# Side chains at the interface of a minibinder and a GatB/YqeY domain

Our target was a GatB/YqeY domain protein from Actinomycetota.

Target sequence: MSSLKTRLETDMKTALKSRDELVLNTLRMALTAVRTEEVSGKQARELDDAEVMKVIAKQAKQREEAAEAFEAAGRTESAARERAEEEVLGRYLPKALSEDELTAIVEEVFAAEGFSEPKQMGQAMKAVQAKVAGRADGKAVAALVKARLAS

Starting minibinder: MTRLEELQAQHRGVQAGHDFLMFLDKNGFSSPRIDAGLEAANDRLLELDSMIPVQRGKDRRAAAQ

Here is the predicted structure of the unmutated complex.
């Protein structure tokens, strides 16, 4: 069984005991999404941690989009609820890299690979994106890589 | 009543019961029976939430035959 799925189950039960309805409802829906994915194919299967994380990320993205829609419609309380649910789901996802952390990764990659010329932009982006693993905005990554190549 | 409609009706009933027990608990009527009822209802909701998509898929496949 996925350790992340077990963590979701444990935390959902804790939320029920503490009567934390926001966390309870959020995690129950996340677990439902995981279990639905486990039976969506031709055969039932168990998701590994990476697959569970992907489901959680999708759930969080849906809340982000709903919050934006509610805010645009002037529905401030509904938007706040969606953002609170997104925050709960975010606890199970890798944190986005800070600017300092992203810079450190870029420096590490450049030190290891020796990228030094603008013509290497594609190579450098591929190497940095592999280390970043989706935890940073692609435009931010591109800007740092481009700046480093030009120095 | 179709199997899917039965599952959906069960889900609505369990959800209503869960909501009522939560309301009682929040208004000072906590007890071991309410705790047990909330746990059972939460487990059942999770089970039904998983079963309904599966049944919907079965119904779509049967209709396509």
């Amino acid at each position: 069984m996925s350790s992340l799925k077990t963590r979701l189950e444990t935390d959902m039960k804790t939320a029920l005991k503490s009567r934390d309805e926001l966390v309870l409802n959020t995690l129950r829906m996340a677990l439902t999404a995981v279990r639905t994915e486990e039976v969506s194919g031709k055969q039932a299967r168990e998701l590994d941690d990476a697959e569970v994380m992907k489901v959680i990320a999708k759930q969080a993205k849906q809340r982000e989009e709903a919050a934006e829609a509610f805010e645009a419609a002037g529905r401030t309380e509904s938007a706040a609820r969606e953002r609170a649910e997104e925050e709960v789901l975010g606890r199970y996802l890798p944190k986005a890299l800070s600017e300092d952390e992203l810079t450190a990764i870029v420096e590490e990659v450049f030190a290891a690979e020796g990228f030094s010329e603008p013509k290497q932009m594609g190579q450098a982006m591929k190497a940095v994106q592999a280390k970043v693993a989706g935890r940073a905005d692609g435009k931010a990554v591109a800007a740092l890589v481009k700046a480093r190549l030009a120095s | 009543m179709t199997r899917l409609e039965e599952l959906q009706a069960q889900h609505r009933g369990v959800q209503a019961g869960h909501d009522f027990l939560m309301f009682l608990d929040k208004n000072g009527f906590s007890s071991p029976r309410i705790d047990a009822g909330l746990e059972a209802a939460n487990d059942r909701l999770l089970e039904l939430d998983s079963m309904i998509p599966v049944q919907r898929g079965k119904d779509r496949r049967a209709a396509a035959q």

Every structure and outcome here was predicted by computer, and none was measured in an experiment.

## The binder's second helix

We begin with Ser50Val, on the binder's second helix, where serine only grazed target Arg35. The modelled interaction got stronger, and this became the working design. Valine packed against target Thr32 and Arg35, so its branched hydrocarbon probably covered surface that serine had left open.

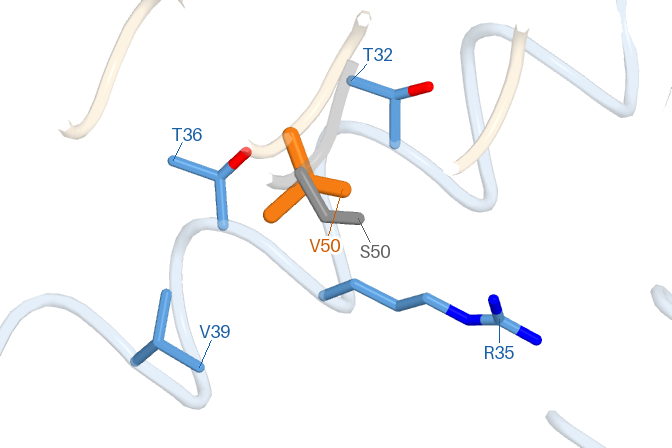
Ser50Val, with the old side chain in gray, the new one in orange, and target Thr32, Arg35, Thr36 and Val39 in blue. Dashes in these pictures mark polar contacts in a single prediction; some don't hold up in repeat predictions, and the text doesn't count them.

Next came Asn42Glu, on the same helix. Asparagine had rested on target Leu16 and hydrogen-bonded to target Arg28. The modelled interaction became far weaker, and the binder could not be placed reliably. Glutamate beside arginine sounds attractive, but this site may need the length and neutral amide of asparagine.

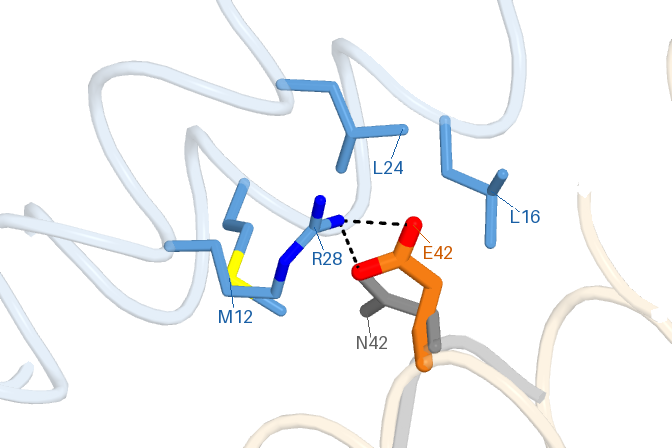
Asn42Glu among target Met12, Leu16, Leu24 and Arg28.

## Around target Arg19 and Arg28

Now consider Met22Glu/Asp25Tyr/Asp35Glu. On the binder's first helix, Met22 had packed against target Arg19 and Glu21. Binder Asp25 and Asp35, one from each helix, had formed salt bridges with that arginine, which sits in a loop. Together the mutations greatly weakened the modelled interaction, leaving no dependable arrangement to inspect. Disturbed charge pairing was a plausible cause, though no single mutation could be blamed.

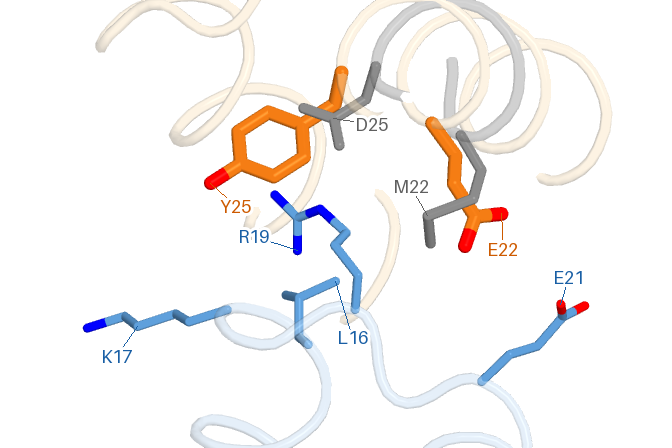
Met22Glu and Asp25Tyr near target Leu16, Lys17, Arg19 and Glu21.

Gln15Arg changed a first-helix glutamine that only brushed target Arg28. The modelled interaction stayed about the same, so we kept glutamine. The new arginine put positive charge near target Arg28, while binder Lys26 gained packing against target Glu21. Any repulsion was apparently small or offset.

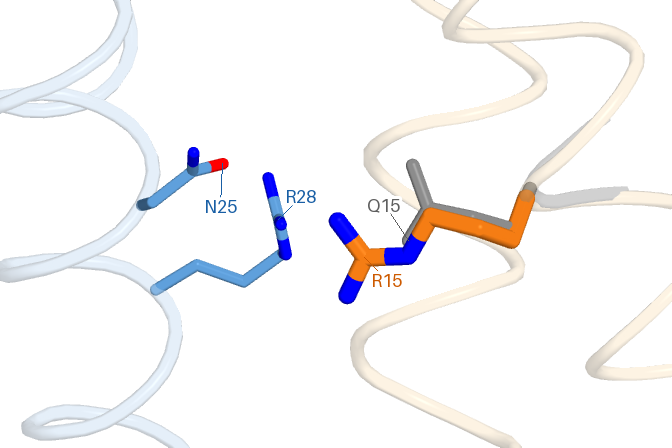
Gln15Arg beside target Asn25 and Arg28.

With Asp25Gln, we replaced an aspartate that both packed against target Arg19 and paired with its charge. The modelled interaction came out much weaker, with no trustworthy placement. Neutral glutamine cannot form a salt bridge, which likely mattered in this design.

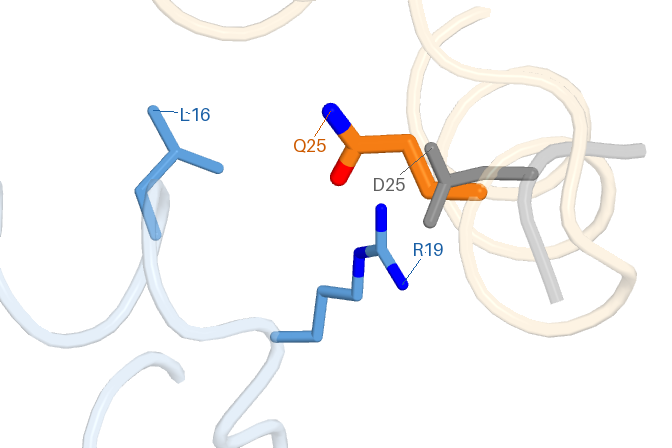
Asp25Gln with target Leu16 and Arg19.

## The target's helical face

Leu46Trp took us to the middle of the second helix, where leucine lay against target Arg28, Leu31, Thr32 and Arg35. This weakened the modelled interaction, and the binder's position became uncertain. Tryptophan's double ring may have been too bulky for the space.

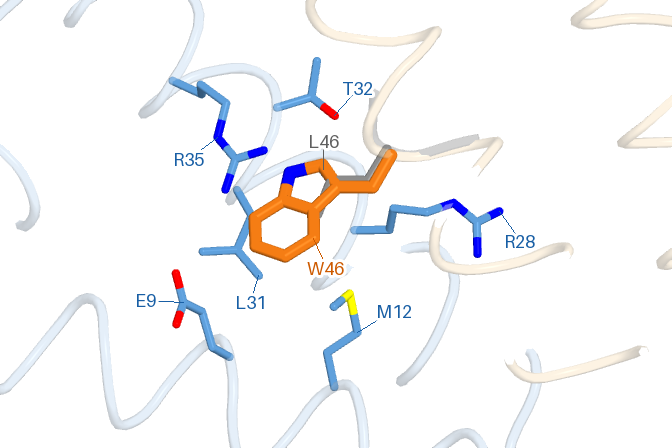
Leu46Trp amid target Met12, Arg28, Leu31, Thr32 and Arg35.

The next candidate was Asp25Tyr/Asn42Tyr/Val50Gln. The old residues had supplied, respectively, a salt bridge to target Arg19, a hydrogen bond to target Arg28, and packing on target Thr32 and Arg35. A far weaker modelled interaction followed, without a credible complex. Any of those contacts could have suffered, and we could not separate the effects.

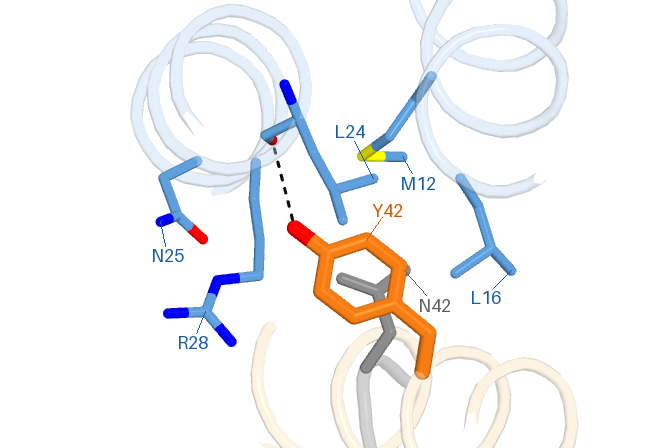
Asn42Tyr with target Met12, Leu16, Leu24, Asn25 and Arg28.

What about Leu46Phe, again replacing the leucine that met target Arg28, Leu31, Thr32 and Arg35? The modelled interaction got weaker. Phenylalanine touched the same residues, so the contacts alone did not explain it. Taken with tryptophan, it suggested that a branched aliphatic shape fitted here better than a flat ring.

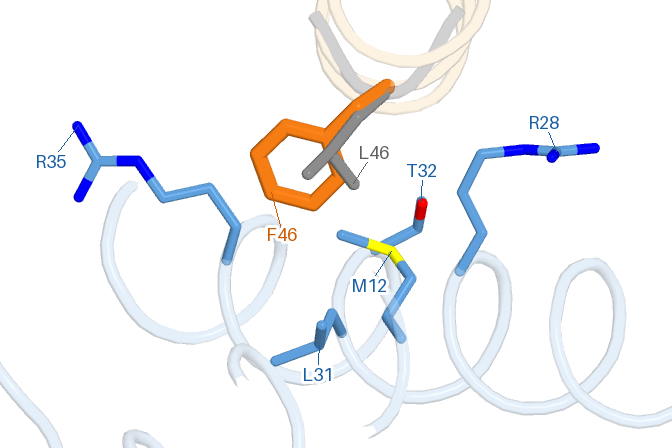
Leu46Phe with target Met12, Arg28, Leu31, Thr32 and Arg35.

## Around target Leu16, Leu24 and Thr32

His18Glu/Lys26Ile/Asp49Phe involved both binder helices. Histidine had lightly touched target Leu16 and Leu24, lysine had formed a salt bridge with target Glu21, and aspartate had rested on target Thr32. The modelled interaction weakened sharply, and no reliable structure emerged. A charge beside leucines, a missing salt bridge or the added bulk could each have contributed.

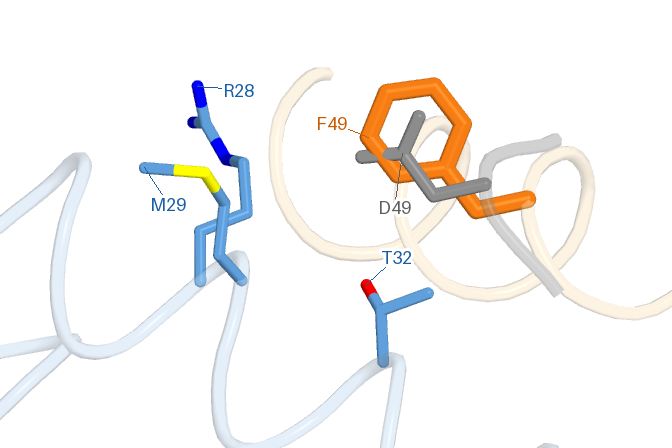
Asp49Phe near target Arg28, Met29 and Thr32.

His18Phe changed only that first-helix histidine, with its faint contact to target Leu16 and Leu24. The modelled interaction became far stronger, and Phe18 joined Val50 in the working design. The ring now packed against both leucines. Being larger and less polar than histidine, phenylalanine probably buried this hydrophobic patch more fully.

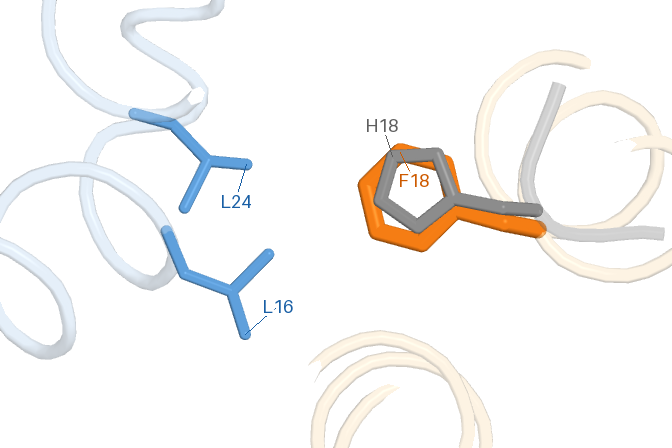
His18Phe beside target Leu16 and Leu24.

Then came Phe18Ala/Asn42Met/Val50Thr. Phenylalanine had covered those target leucines, asparagine had engaged target Leu16 and Arg28, and valine had met target Thr32 and Arg35. The modelled interaction was much weaker, and the docking was unresolved. Removing a ring, removing an amide and adding polarity were all plausible costs, in unknown proportions.

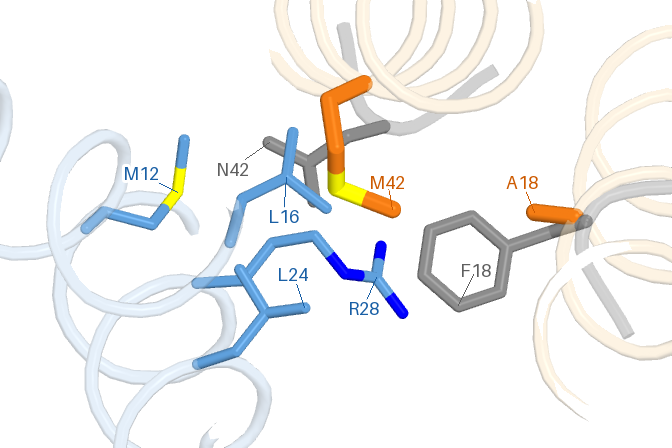
Phe18Ala and Asn42Met with target Met12, Leu16, Leu24 and Arg28.

Val50Arg exchanged the valine lying against target Thr32 and Arg35 for a long, charged side chain. This left the modelled interaction far weaker. The arginine packed only on target Arg35. Binder Leu46 lost target Thr32 and Arg35 and met target Met12, while binder Asp49 gained a hydrogen bond to target Thr32 and binder Lys26 packed on target Glu21. Bulk and like charge may have shifted the binder into a poorer fit.

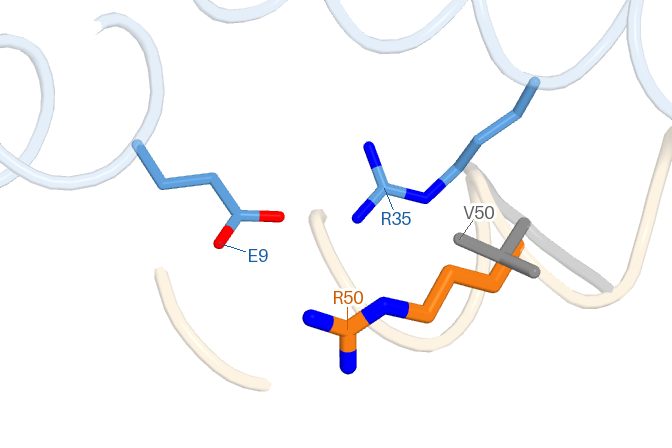
Val50Arg near target Glu9 and Arg35, with the old binder laid onto the new pose.

## The target's Arg19 loop and neighboring helices

Asp25Tyr now came alone, replacing the aspartate paired with target Arg19. We saw a large weakening of the modelled interaction. Tyrosine still packed on the arginine, and binder Leu38 gained contact with it too, but here packing apparently could not replace the salt bridge.

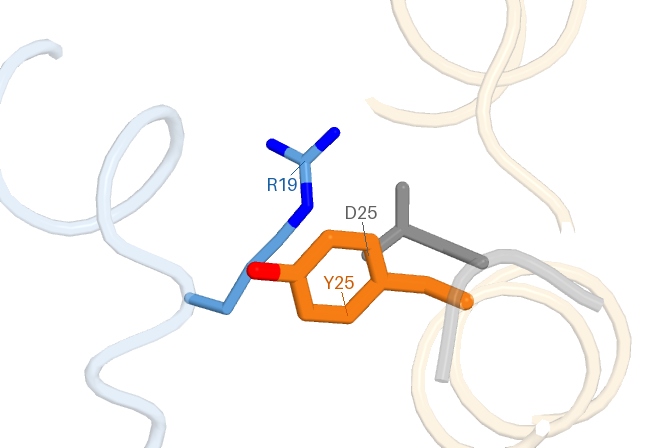
Asp25Tyr beside target Arg19.

Asn42Gly changed the residue that touched target Leu16 and hydrogen-bonded to target Arg28. The modelled interaction got far weaker. Glycine kept only a glancing contact with target Arg28, and it also tends to destabilize helices. Since glutamate had fared badly too, asparagine's particular fit and hydrogen bonding probably mattered.

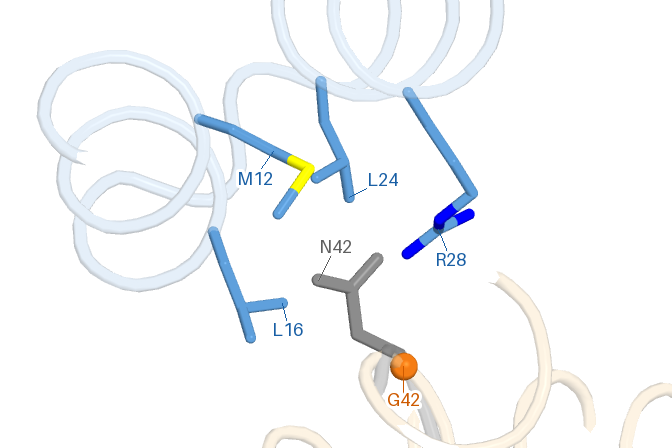
Asn42Gly among target Met12, Leu16, Leu24 and Arg28.

In Met22Lys, the outgoing methionine had lain across target Arg19 and Glu21. The result was a weaker modelled interaction. Lysine formed a salt bridge with target Glu21, but the methionine's packing disappeared, and binder Phe18 lost its packing on target Leu24. The new charge pair seemed worth less than the contacts it displaced.

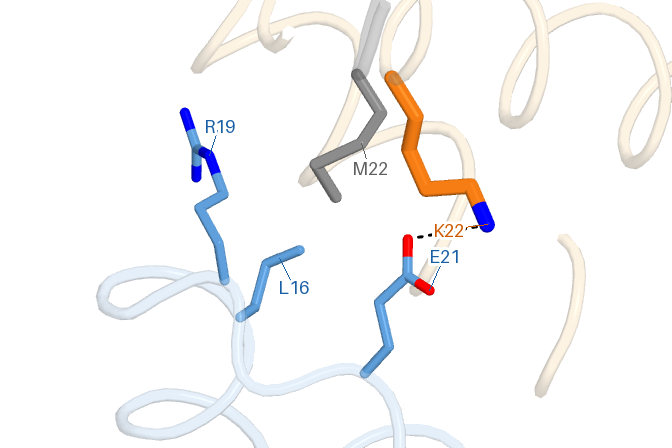
Met22Lys with target Leu16, Arg19 and Glu21.

## Along the target helix from Arg28 to Thr36

Consider Gln8Glu/Asp25Tyr/Pro53Asn. The first-helix glutamine had no consistent target contact, the aspartate had paired with target Arg19, and the second-helix proline had just skimmed target Thr36. The modelled interaction got stronger, and all three mutations entered the working design.

Binder Asn53 packed against target Thr36 and hydrogen-bonded to it. Binder Tyr25 and Leu38 packed on target Arg19, while binder Glu8 still had no lasting partner on the target. Replacing proline may have helped the helix as well as adding a polar contact, but neither Pro53Asn nor Gln8Glu was tested alone. Notice that Asp25Tyr by itself had been very costly in the same background, so its companions apparently outweighed or altered its effect.

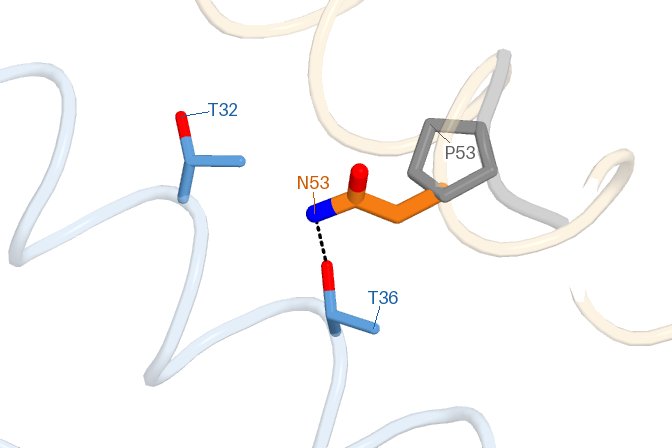
Pro53Asn near target Thr32 and Thr36.

Gln15Glu returned us to the glutamine at the fringe of target Arg28. The modelled interaction was essentially unchanged, and glutamine stayed. Despite its complementary charge, glutamate made no persistent target contact. With neither charge making a clear difference, this position probably contributed little.

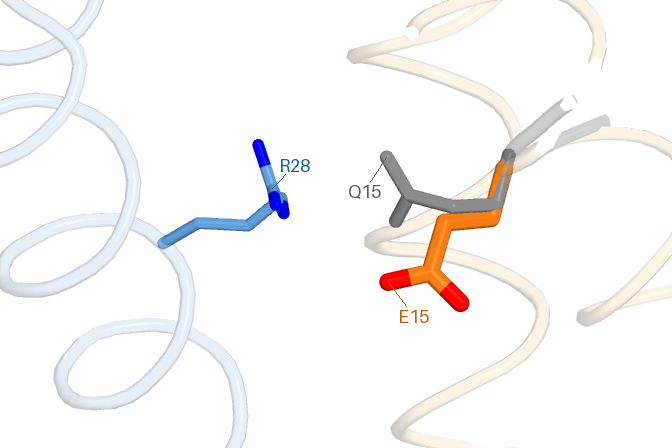
Gln15Glu with target Arg28.

Asp49Gln lengthened and neutralized a second-helix side chain that rested on target Thr32. The modelled interaction held about level, so the working design kept aspartate. Glutamine reached target Met29 as well as Thr32, while binder Leu46 traded target Thr32 for target Met12. The gains and losses may have cancelled.

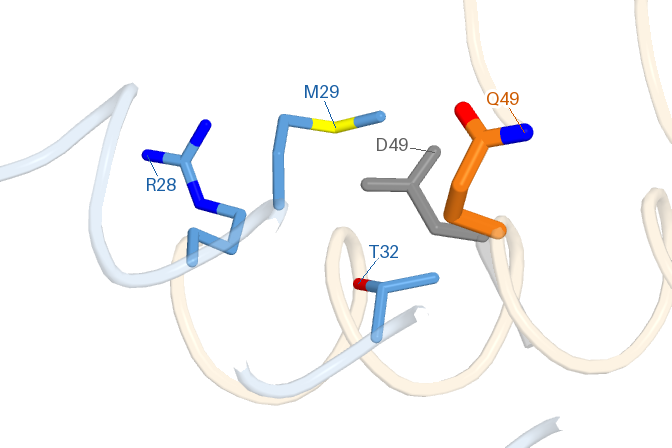
Asp49Gln beside target Arg28, Met29 and Thr32.

## The whole interface

The best design overall carried Gln8Glu/His18Phe/Asp25Tyr/Ser50Val/Pro53Asn. Its modelled interaction was far stronger than that of the start, and its interface was predicted with confidence.

Final sequence: MTRLEELEAQHRGVQAGFDFLMFLYKNGFSSPRIDAGLEAANDRLLELDVMINVQRGKDRRAAAQ

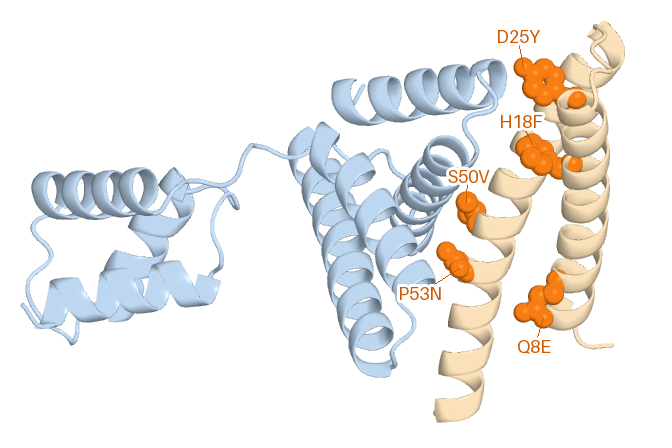
The final complex, with the target in pale blue, the binder in pale orange, and side chains that differ from the start as orange spheres.

So what did this target want from a binder? The predictions favored hydrophobic side chains matched to each site: phenylalanine at binder position 18 against target Leu16 and Leu24, methionine at 22 across target Arg19 and Glu21, leucine at 46 against target Arg28, Leu31, Thr32 and Arg35, and compact valine at 50 against target Thr32 and Arg35.

Among polar contacts, they favored binder Asn42 hydrogen-bonding to target Arg28. The best design also had binder Asn53 bonded to target Thr36, and salt bridges from binder Lys26 and Asp35 to target Glu21 and Arg19, respectively, though none of these was tested in isolation. At binder position 25, aspartate beat both single replacements, and tyrosine succeeded only alongside binder Glu8 and Asn53.

The predictions argued against aromatic rings at binder position 46, arginine at 50, lysine at 22, and glutamate or glycine at 42. Where a side chain already fitted the surface, they favored keeping that fit over adding a charge.